The target is a DNA-binding response regulator from Paenibacillus, possibly a single domain of it.

Target sequence: MASLKILVVEDDPIWLMCICDYLERETDMKGCHRASNKEEAIQICREVCPDVVLMDIHFSDGKFDGIDAVLEIKTFMETKIIMLTSFTEKEMIINSFAAGAVSYVAKSDYKKLPSVIRAAMCEITPIQTLMSDYLRLRKEGQLAALTQAEKEVFGLIEQGFTQSQIEKKLYKSSSTIKNQVNRILKKFNVRSSKEAIEKVKSRRFFE

Starting nanobody, numbered sequentially along its chain: EVQLVESGGGVVQPGGSLRLSCVASRITSGPPVRAWYRQTPGNQRDWLATIFDDGTPFYADSVKGRFTVSRDNAKNTVYLQMNSLRPEDTALYYCRDFAGDYWGQGTLVTVSS

Predicted complex (target, then binder):
Amino acid sequence: MASLKILVVEDDPIWLMCICDYLERETDMKGCHRASNKEEAIQICREVCPDVVLMDIHFSDGKFDGIDAVLEIKTFMETKIIMLTSFTEKEMIINSFAAGAVSYVAKSDYKKLPSVIRAAMCEITPIQTLMSDYLRLRKEGQLAALTQAEKEVFGLIEQGFTQSQIEKKLYKSSSTIKNQVNRILKKFNVRSSKEAIEKVKSRRFFE
Amino acid sequence: EVQLVESGGGVVQPGGSLRLSCVASRITSGPPVRAWYRQTPGNQRDWLATIFDDGTPFYADSVKGRFTVSRDNAKNTVYLQMNSLRPEDTALYYCRDFAGDYWGQGTLVTVSS
């Protein structure tokens, strides 16, 4: 039976060793990859493309570095991210799922990990569905103020097109596209196209 | 809130043995993973052994073969049996619970001739 590729991210080297050994008792979980910080976790994700990442929320002195790591990993790959942490506060749980985690396990419940990992490979949980709907509805609400022409321009901005490329693709003048971009920025109450994109991706900008 | 209390420390001659105990209280279920550490003045705490709730042990290379960790789940107690003690084993010995990152107050072991 093929082994799952698992990355465990934890800055406590003893916990990291012990939990990896615990998981490796399972026949489908041999050879866990290990990271002790956010930068290392991201590097291993790029190199290994793990099936599952077990992510602690807090690393050393940085508060919530694990949630930031989830956000960054989700920008470049599809992997199942399960939080494994001592934090059980409601806000931390919600923020973890909003960042893209698929499950949340307290360290005291480590014995649940094999079943939670296997379920993550096979199922979409109800909370994943709710968070997906939340992100979709938020984008729909933010885009509702744009005209159809403005939505067309904004869609090309999201795809990375420059203003001159948009002018060519839509057969519109430079002044027309500048005006539409300015109206988009005003409607989103932001100062740049980059800020507008970030606002729609469920991150809020306050300026 | 878990409370950990270590006991069994004392003075022993080189080559002697001691058995440390760590009792956990104020828990609704036994802590799943407990570990022993030790600390000398001015140094970081050194990991010695870990034991899972099913009794599976792990040891630091420095104490493997001399120290044995065990547990009695009915008493919420973890033990560290220390044999063939050396002067460099002189330290304050701590019990740790990984689930909530709780530490005991420590029990002093002195190995001297």

All structures here, and all judgments of whether binding rises, falls or holds, are computed rather than measured.

## Design 1: F52Y/F58W

Is binding predicted to survive the binder substitutions F52Y/F58W intact?

Prediction: No, it weakens greatly. In the starting binder's CDR2, F52 lies against target C18, Y22 and Y110, and F58 against target C18 and D21. The variant cannot be placed reliably, so its contacts are unknown. The added hydroxyl and larger ring may together crowd this helical surface. The starting design remains the incumbent, the best so far and the base for further substitutions.

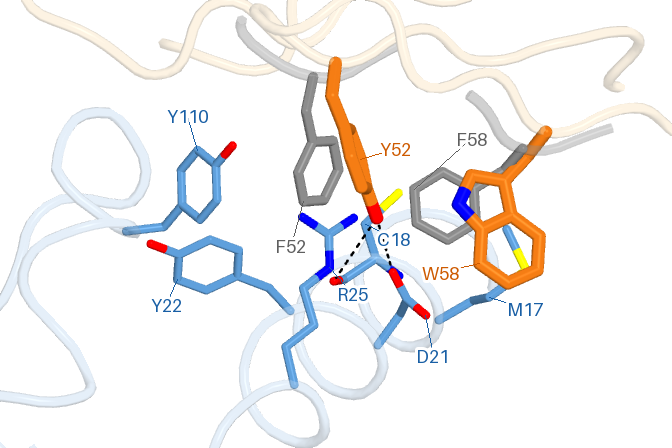
F52Y/F58W near target C18, D21, Y22 and Y110, with old side chains gray, new ones orange and target residues blue. In every panel, a dashed line is a polar contact in that particular model; some don't hold up in repeat predictions, and the text doesn't count them.

## Design 2: T50D/D54Q/R96K

Would swapping the incumbent for T50D/D54Q/R96K improve predicted binding?

Prediction: No, it is a major setback. Binder T50 originally rests on target C18, while binder D54 and R96 form salt bridges with target R25 and D12, respectively. No dependable complex emerges for the variant. Burying a charge beside C18, neutralizing the partner of R25 or shortening the reach to D12 could each contribute.

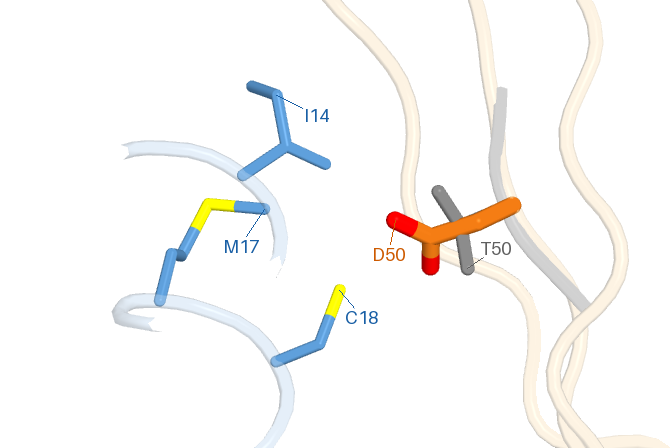
T50D, overlaid on the incumbent's pose, near target I14, M17 and C18.

## Design 3: A99V/G100Y

Is modelled binding worse or better with A99V/G100Y?

Prediction: Better. In CDR3, V99 keeps alanine's backbone hydrogen bond to target S86 and its contact with S108, and also reaches K107. Binder position 100 makes no lasting contact before or after. The branched valine plausibly fits these target loops more fully, although its effect cannot be separated from the tyrosine's. Both substitutions carry forward.

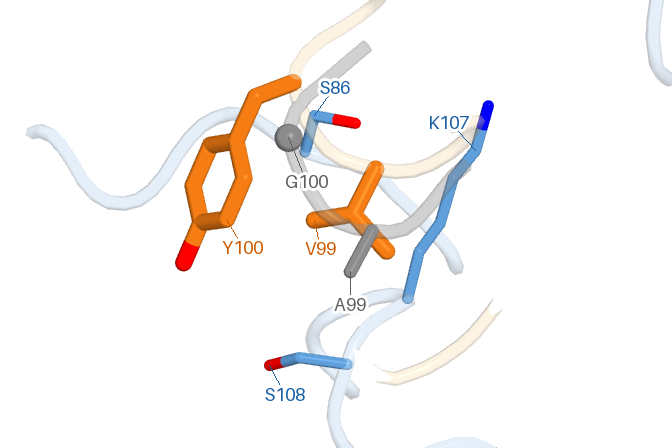
A99V/G100Y with target S86, K107 and S108.

## Design 4: D53E/F98R

Is D53E/F98R expected to be a stronger or weaker binder than the incumbent?

Prediction: Much weaker. In the incumbent, D53 hydrogen-bonds to target Y110 and pairs with the charge of K111, while binder F98 covers target D12, I14 and W15. The variant's placement is uncertain. Arginine may suit the hydrophobic I14 and W15 poorly, and the longer glutamate may share the blame.

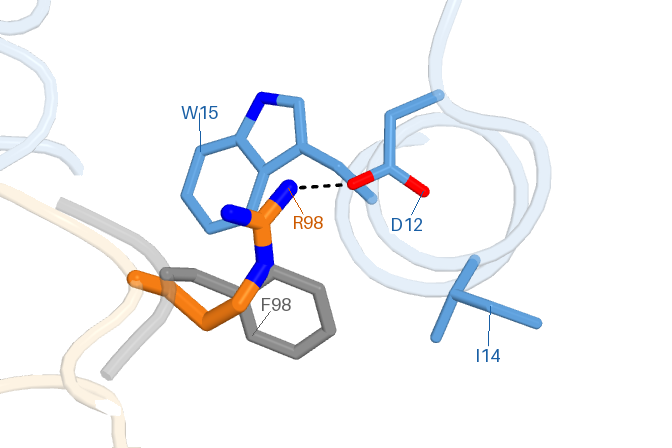
F98R with target D12, I14 and W15.

## Design 5: F52R/T56I/F58Y

Does predicted binding come through F52R/T56I/F58Y intact?

Prediction: No, it falls sharply. The incumbent's F52 and F58 both meet target C18, whereas its T56 only grazes target R25. With no trustworthy model of the new complex, one possible cause is that R52 puts a charge where a ring lay against target C18, Y22 and Y110.

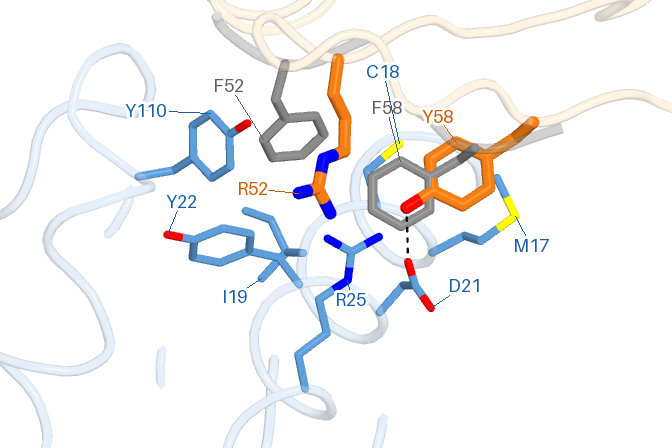
F52R/F58Y with target C18, D21, Y22 and Y110.

## Design 6: D54G/R96F

Would replacing the incumbent with D54G/R96F give a better predicted binder?

Prediction: No, a far poorer one. Binder D54 only brushes target Y22 and Y110, and glycine keeps a faint contact with Y110. The clearer change is in CDR3, where the salt bridge from R96 to target D12 gives way to a glancing contact from phenylalanine. Losing that charge pair is the likelier cause.

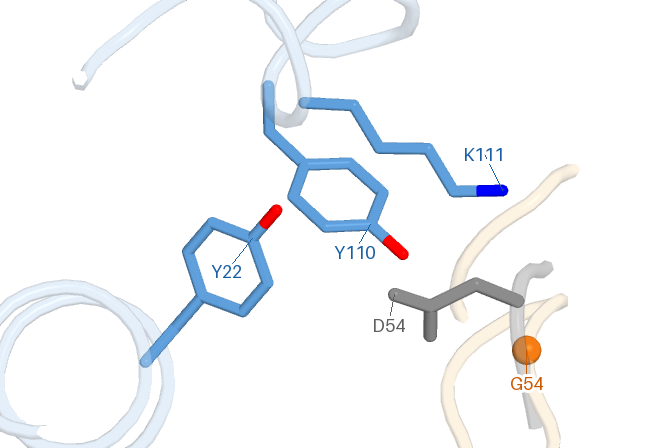
D54G with target Y22, Y110 and K111.

## Design 7: T50V/V99Q

With T50V/V99Q, is computed binding worse or better?

Prediction: Far worse. In the incumbent, T50 meets target C18, and V99 sits against target K107 and S108 with its backbone bonded to S86. The variant finds no convincing position, so contacts do not explain the loss. Valine removes threonine's hydroxyl, and glutamine is longer and more polar than the valine it replaces; either could matter.

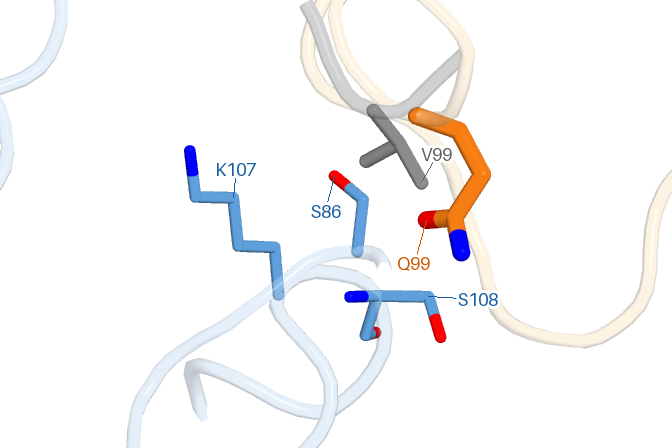
V99Q, overlaid on the incumbent's pose, with target S86, K107 and S108.

## Design 8: T56H/F98L

Is T56H/F98L predicted to bind more strongly or more weakly than the incumbent?

Prediction: More strongly. Where binder T56 skims target R25, histidine lies against it and forms a hydrogen bond. Binder L98 keeps target I14 but gives up phenylalanine's contacts with D12 and W15. Elsewhere, binder V99 gains target W15, and binder F52 loses target Y22. Closer engagement of R25, a resettled CDR3, or both may explain the gain. This design becomes the incumbent.

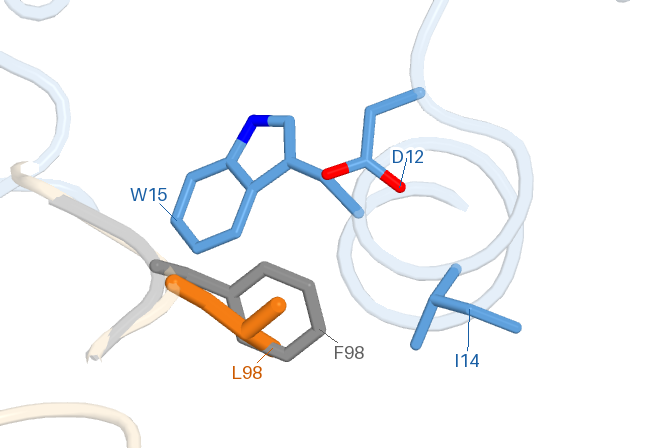
F98L with target D12, I14 and W15.

## Design 9: D53E/D54H/V99A

Is binding expected to survive D53E/D54H/V99A intact?

Prediction: No, it weakens. Binder E53 keeps the salt bridge to target K111, though its hydrogen bond with target Y110 now involves backbone. Binder H54 trades a marginal contact with target R25 for contact with Y22 and a hydrogen bond to Y110. Binder A99 loses target W15 and the bond to S86. Binder F52, F58 and Y100 gain target Y22, M17 and S108, respectively, but these gains apparently fail to offset the other changes.

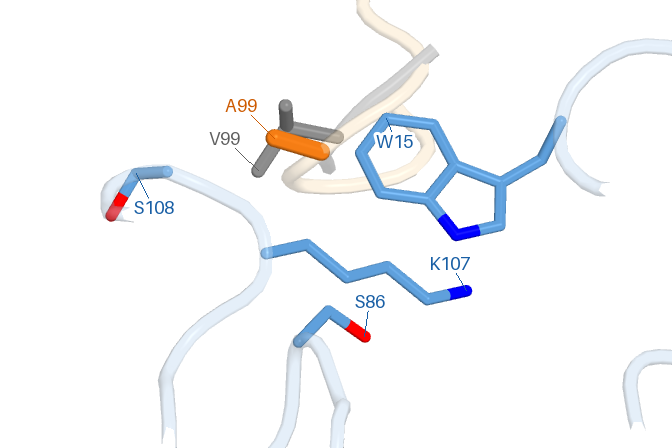
V99A with target W15, S86, K107 and S108.

## Design 10: T50I/F52Y/F58Y

Would adopting T50I/F52Y/F58Y improve modelled binding?

Prediction: No, it is a setback. Binder I50 still meets target C18. Binder Y52 retains target C18 and Y110, adding hydrogen bonds to D21 and the C18 backbone. Binder Y58 shifts from target C18 and D21 to M17, and binder P32 loses target S108. The new hydrogen bonds may not repay the altered packing and the cost of stripping water from a hydroxyl.

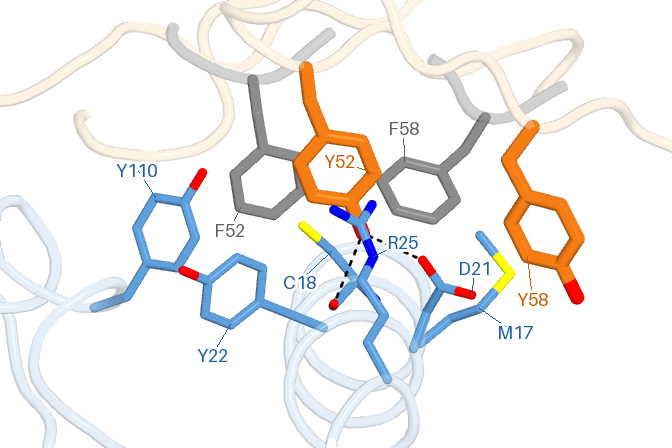
F52Y/F58Y with target M17, C18, D21 and Y110.

## Design 11: G30P/V33L/F58L

Is predicted binding worse or better with G30P/V33L/F58L?

Prediction: Better. In CDR1, position 30 stays without a steady contact, and L33 preserves the contacts with target W15 and Y110. In CDR2, L58 keeps target C18 and D21, so a ring seems unnecessary there. Binder P32 moves from target S108 to Y110, and binder F52 regains target Y22. Proline may stiffen the loop while the leucines refine the fit, but their effects are not separable. All three enter the incumbent.

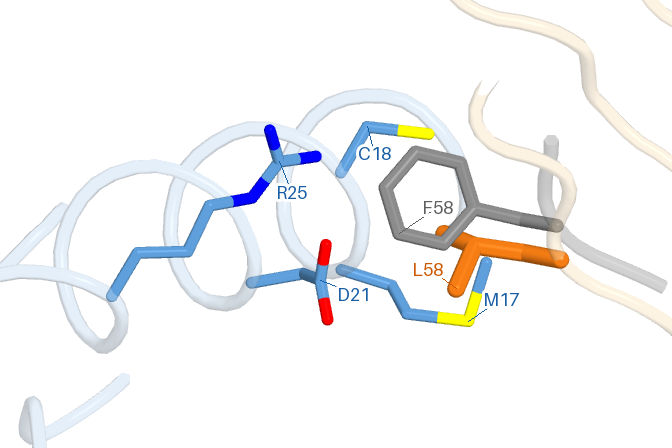
F58L with target M17, C18, D21 and R25.

## Design 12: H56Y/Y100F

Is H56Y/Y100F a stronger or weaker predicted binder than the incumbent?

Prediction: Neither; it is about on par. Binder position 56 still lies against target R25, and position 100 against target S86, a contact the incumbent has by now acquired. Binder L33 also picks up target C18. Both substituted sites appear to tolerate a different ring, and the incumbent stays.

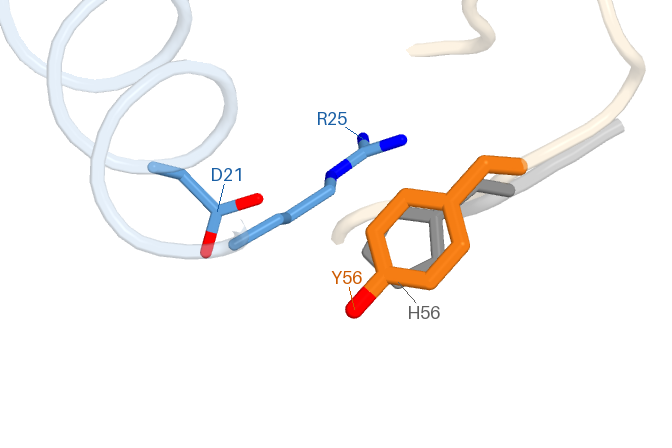
H56Y with target D21 and R25.

## Design 13: L33M/F52W/D53S

Does modelled binding survive L33M/F52W/D53S intact?

Prediction: No, it drops steeply. Binder M33 keeps target W15 but exchanges Y110 for C18. Binder W52 adds target I19 to phenylalanine's contacts. Binder S53 hydrogen-bonds to target Y110 and K111 but cannot form aspartate's salt bridge with K111. That lost charge pair, or strain from the bulkier ring, may outweigh the additions.

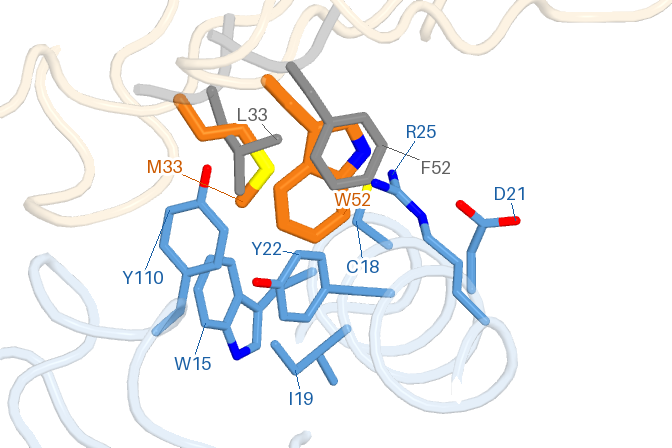
L33M/F52W with target W15, C18, I19, Y22 and Y110.

## Design 14: L33S/R96K

Would trading the incumbent for L33S/R96K improve computed binding?

Prediction: No, it is a large step back. Binder S33 hydrogen-bonds to target Y110 but gives up leucine's packing against W15 and Y110, and binder P32 loses Y110 too. Binder K96, though still positive, hardly reaches target D12, so the salt bridge disappears. Both the hydrophobic and the ionic loss could contribute.

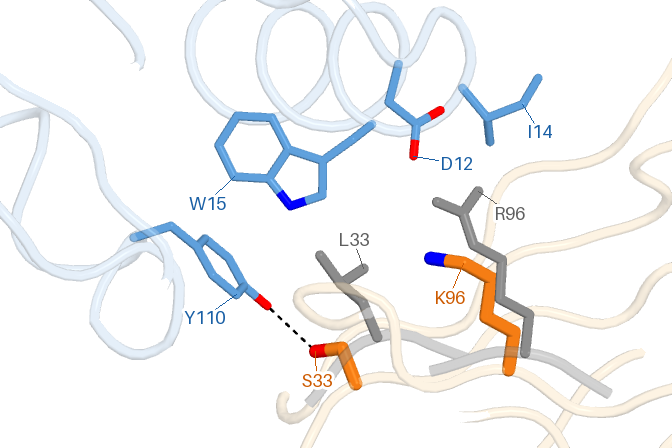
L33S/R96K with target D12, I14, W15 and Y110.

## Design 15: P31L/V99P

Is binding expected to be worse or better with P31L/V99P?

Prediction: Neither; it is essentially unchanged. Binder position 31 has no stable contact either way. Binder P99 keeps target W15 and K107 but loses S108 and the backbone hydrogen bond to S86, consistent with proline's lack of an amide hydrogen. New contacts from binder L33 to target C18 and binder Y37 to target I14 may compensate. The incumbent is retained.

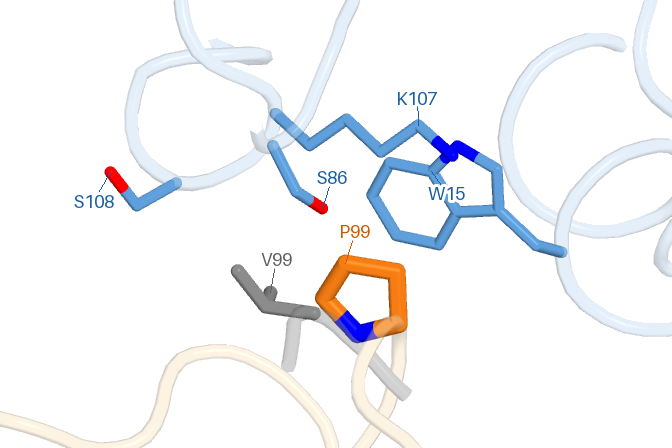
V99P with target W15, S86, K107 and S108.

## What this target wants

The best overall is design 11, carrying G30P/V33L/T56H/F58L/F98L/A99V/G100Y. It is predicted to bind far better than the start, with moderate confidence in its modelled interface.

Final sequence: EVQLVESGGGVVQPGGSLRLSCVASRITSPPPLRAWYRQTPGNQRDWLATIFDDGHPLYADSVKGRFTVSRDNAKNTVYLQMNSLRPEDTALYYCRDLVYDYWGQGTLVTVSS

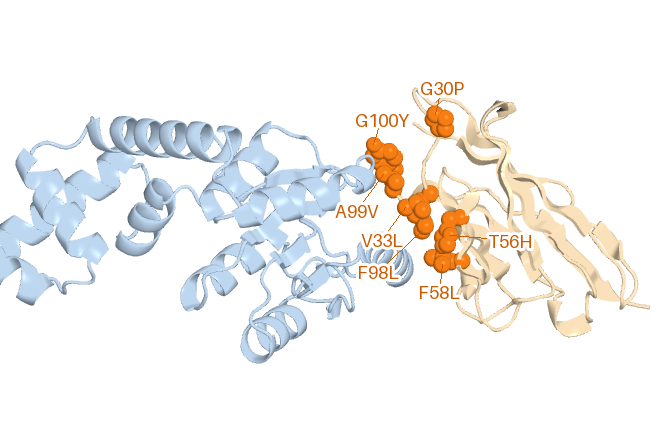
The final complex, with the target pale blue, the binder pale orange and side chains that differ from the start as orange spheres.

The predictions favor a hydrophobic center: binder L33 against target W15 and Y110, F52 against target C18, Y22 and Y110, and framework W47 against target I14 and M17. Binder P32 and T50 add contacts with target Y110 and C18, respectively. Leucine suffices at binder positions 58 and 98, and position 99 suits a compact nonpolar residue, valine or proline, that reaches target W15 and K107.

Around that center, they favor complementary charges: binder R96 with target D12, D53 with target K111 and, less consistently, D54 with target R25. Binder position 56 accepts histidine or tyrosine beside target R25, and position 100 tyrosine or phenylalanine beside target S86.

They disfavor designs that replace binder R96, D53 or F52, put charges at 50, 52 or 98, or make 33 or 99 polar, even when new hydrogen bonds appear. Because every design combines substitutions, each of these preferences is an inference.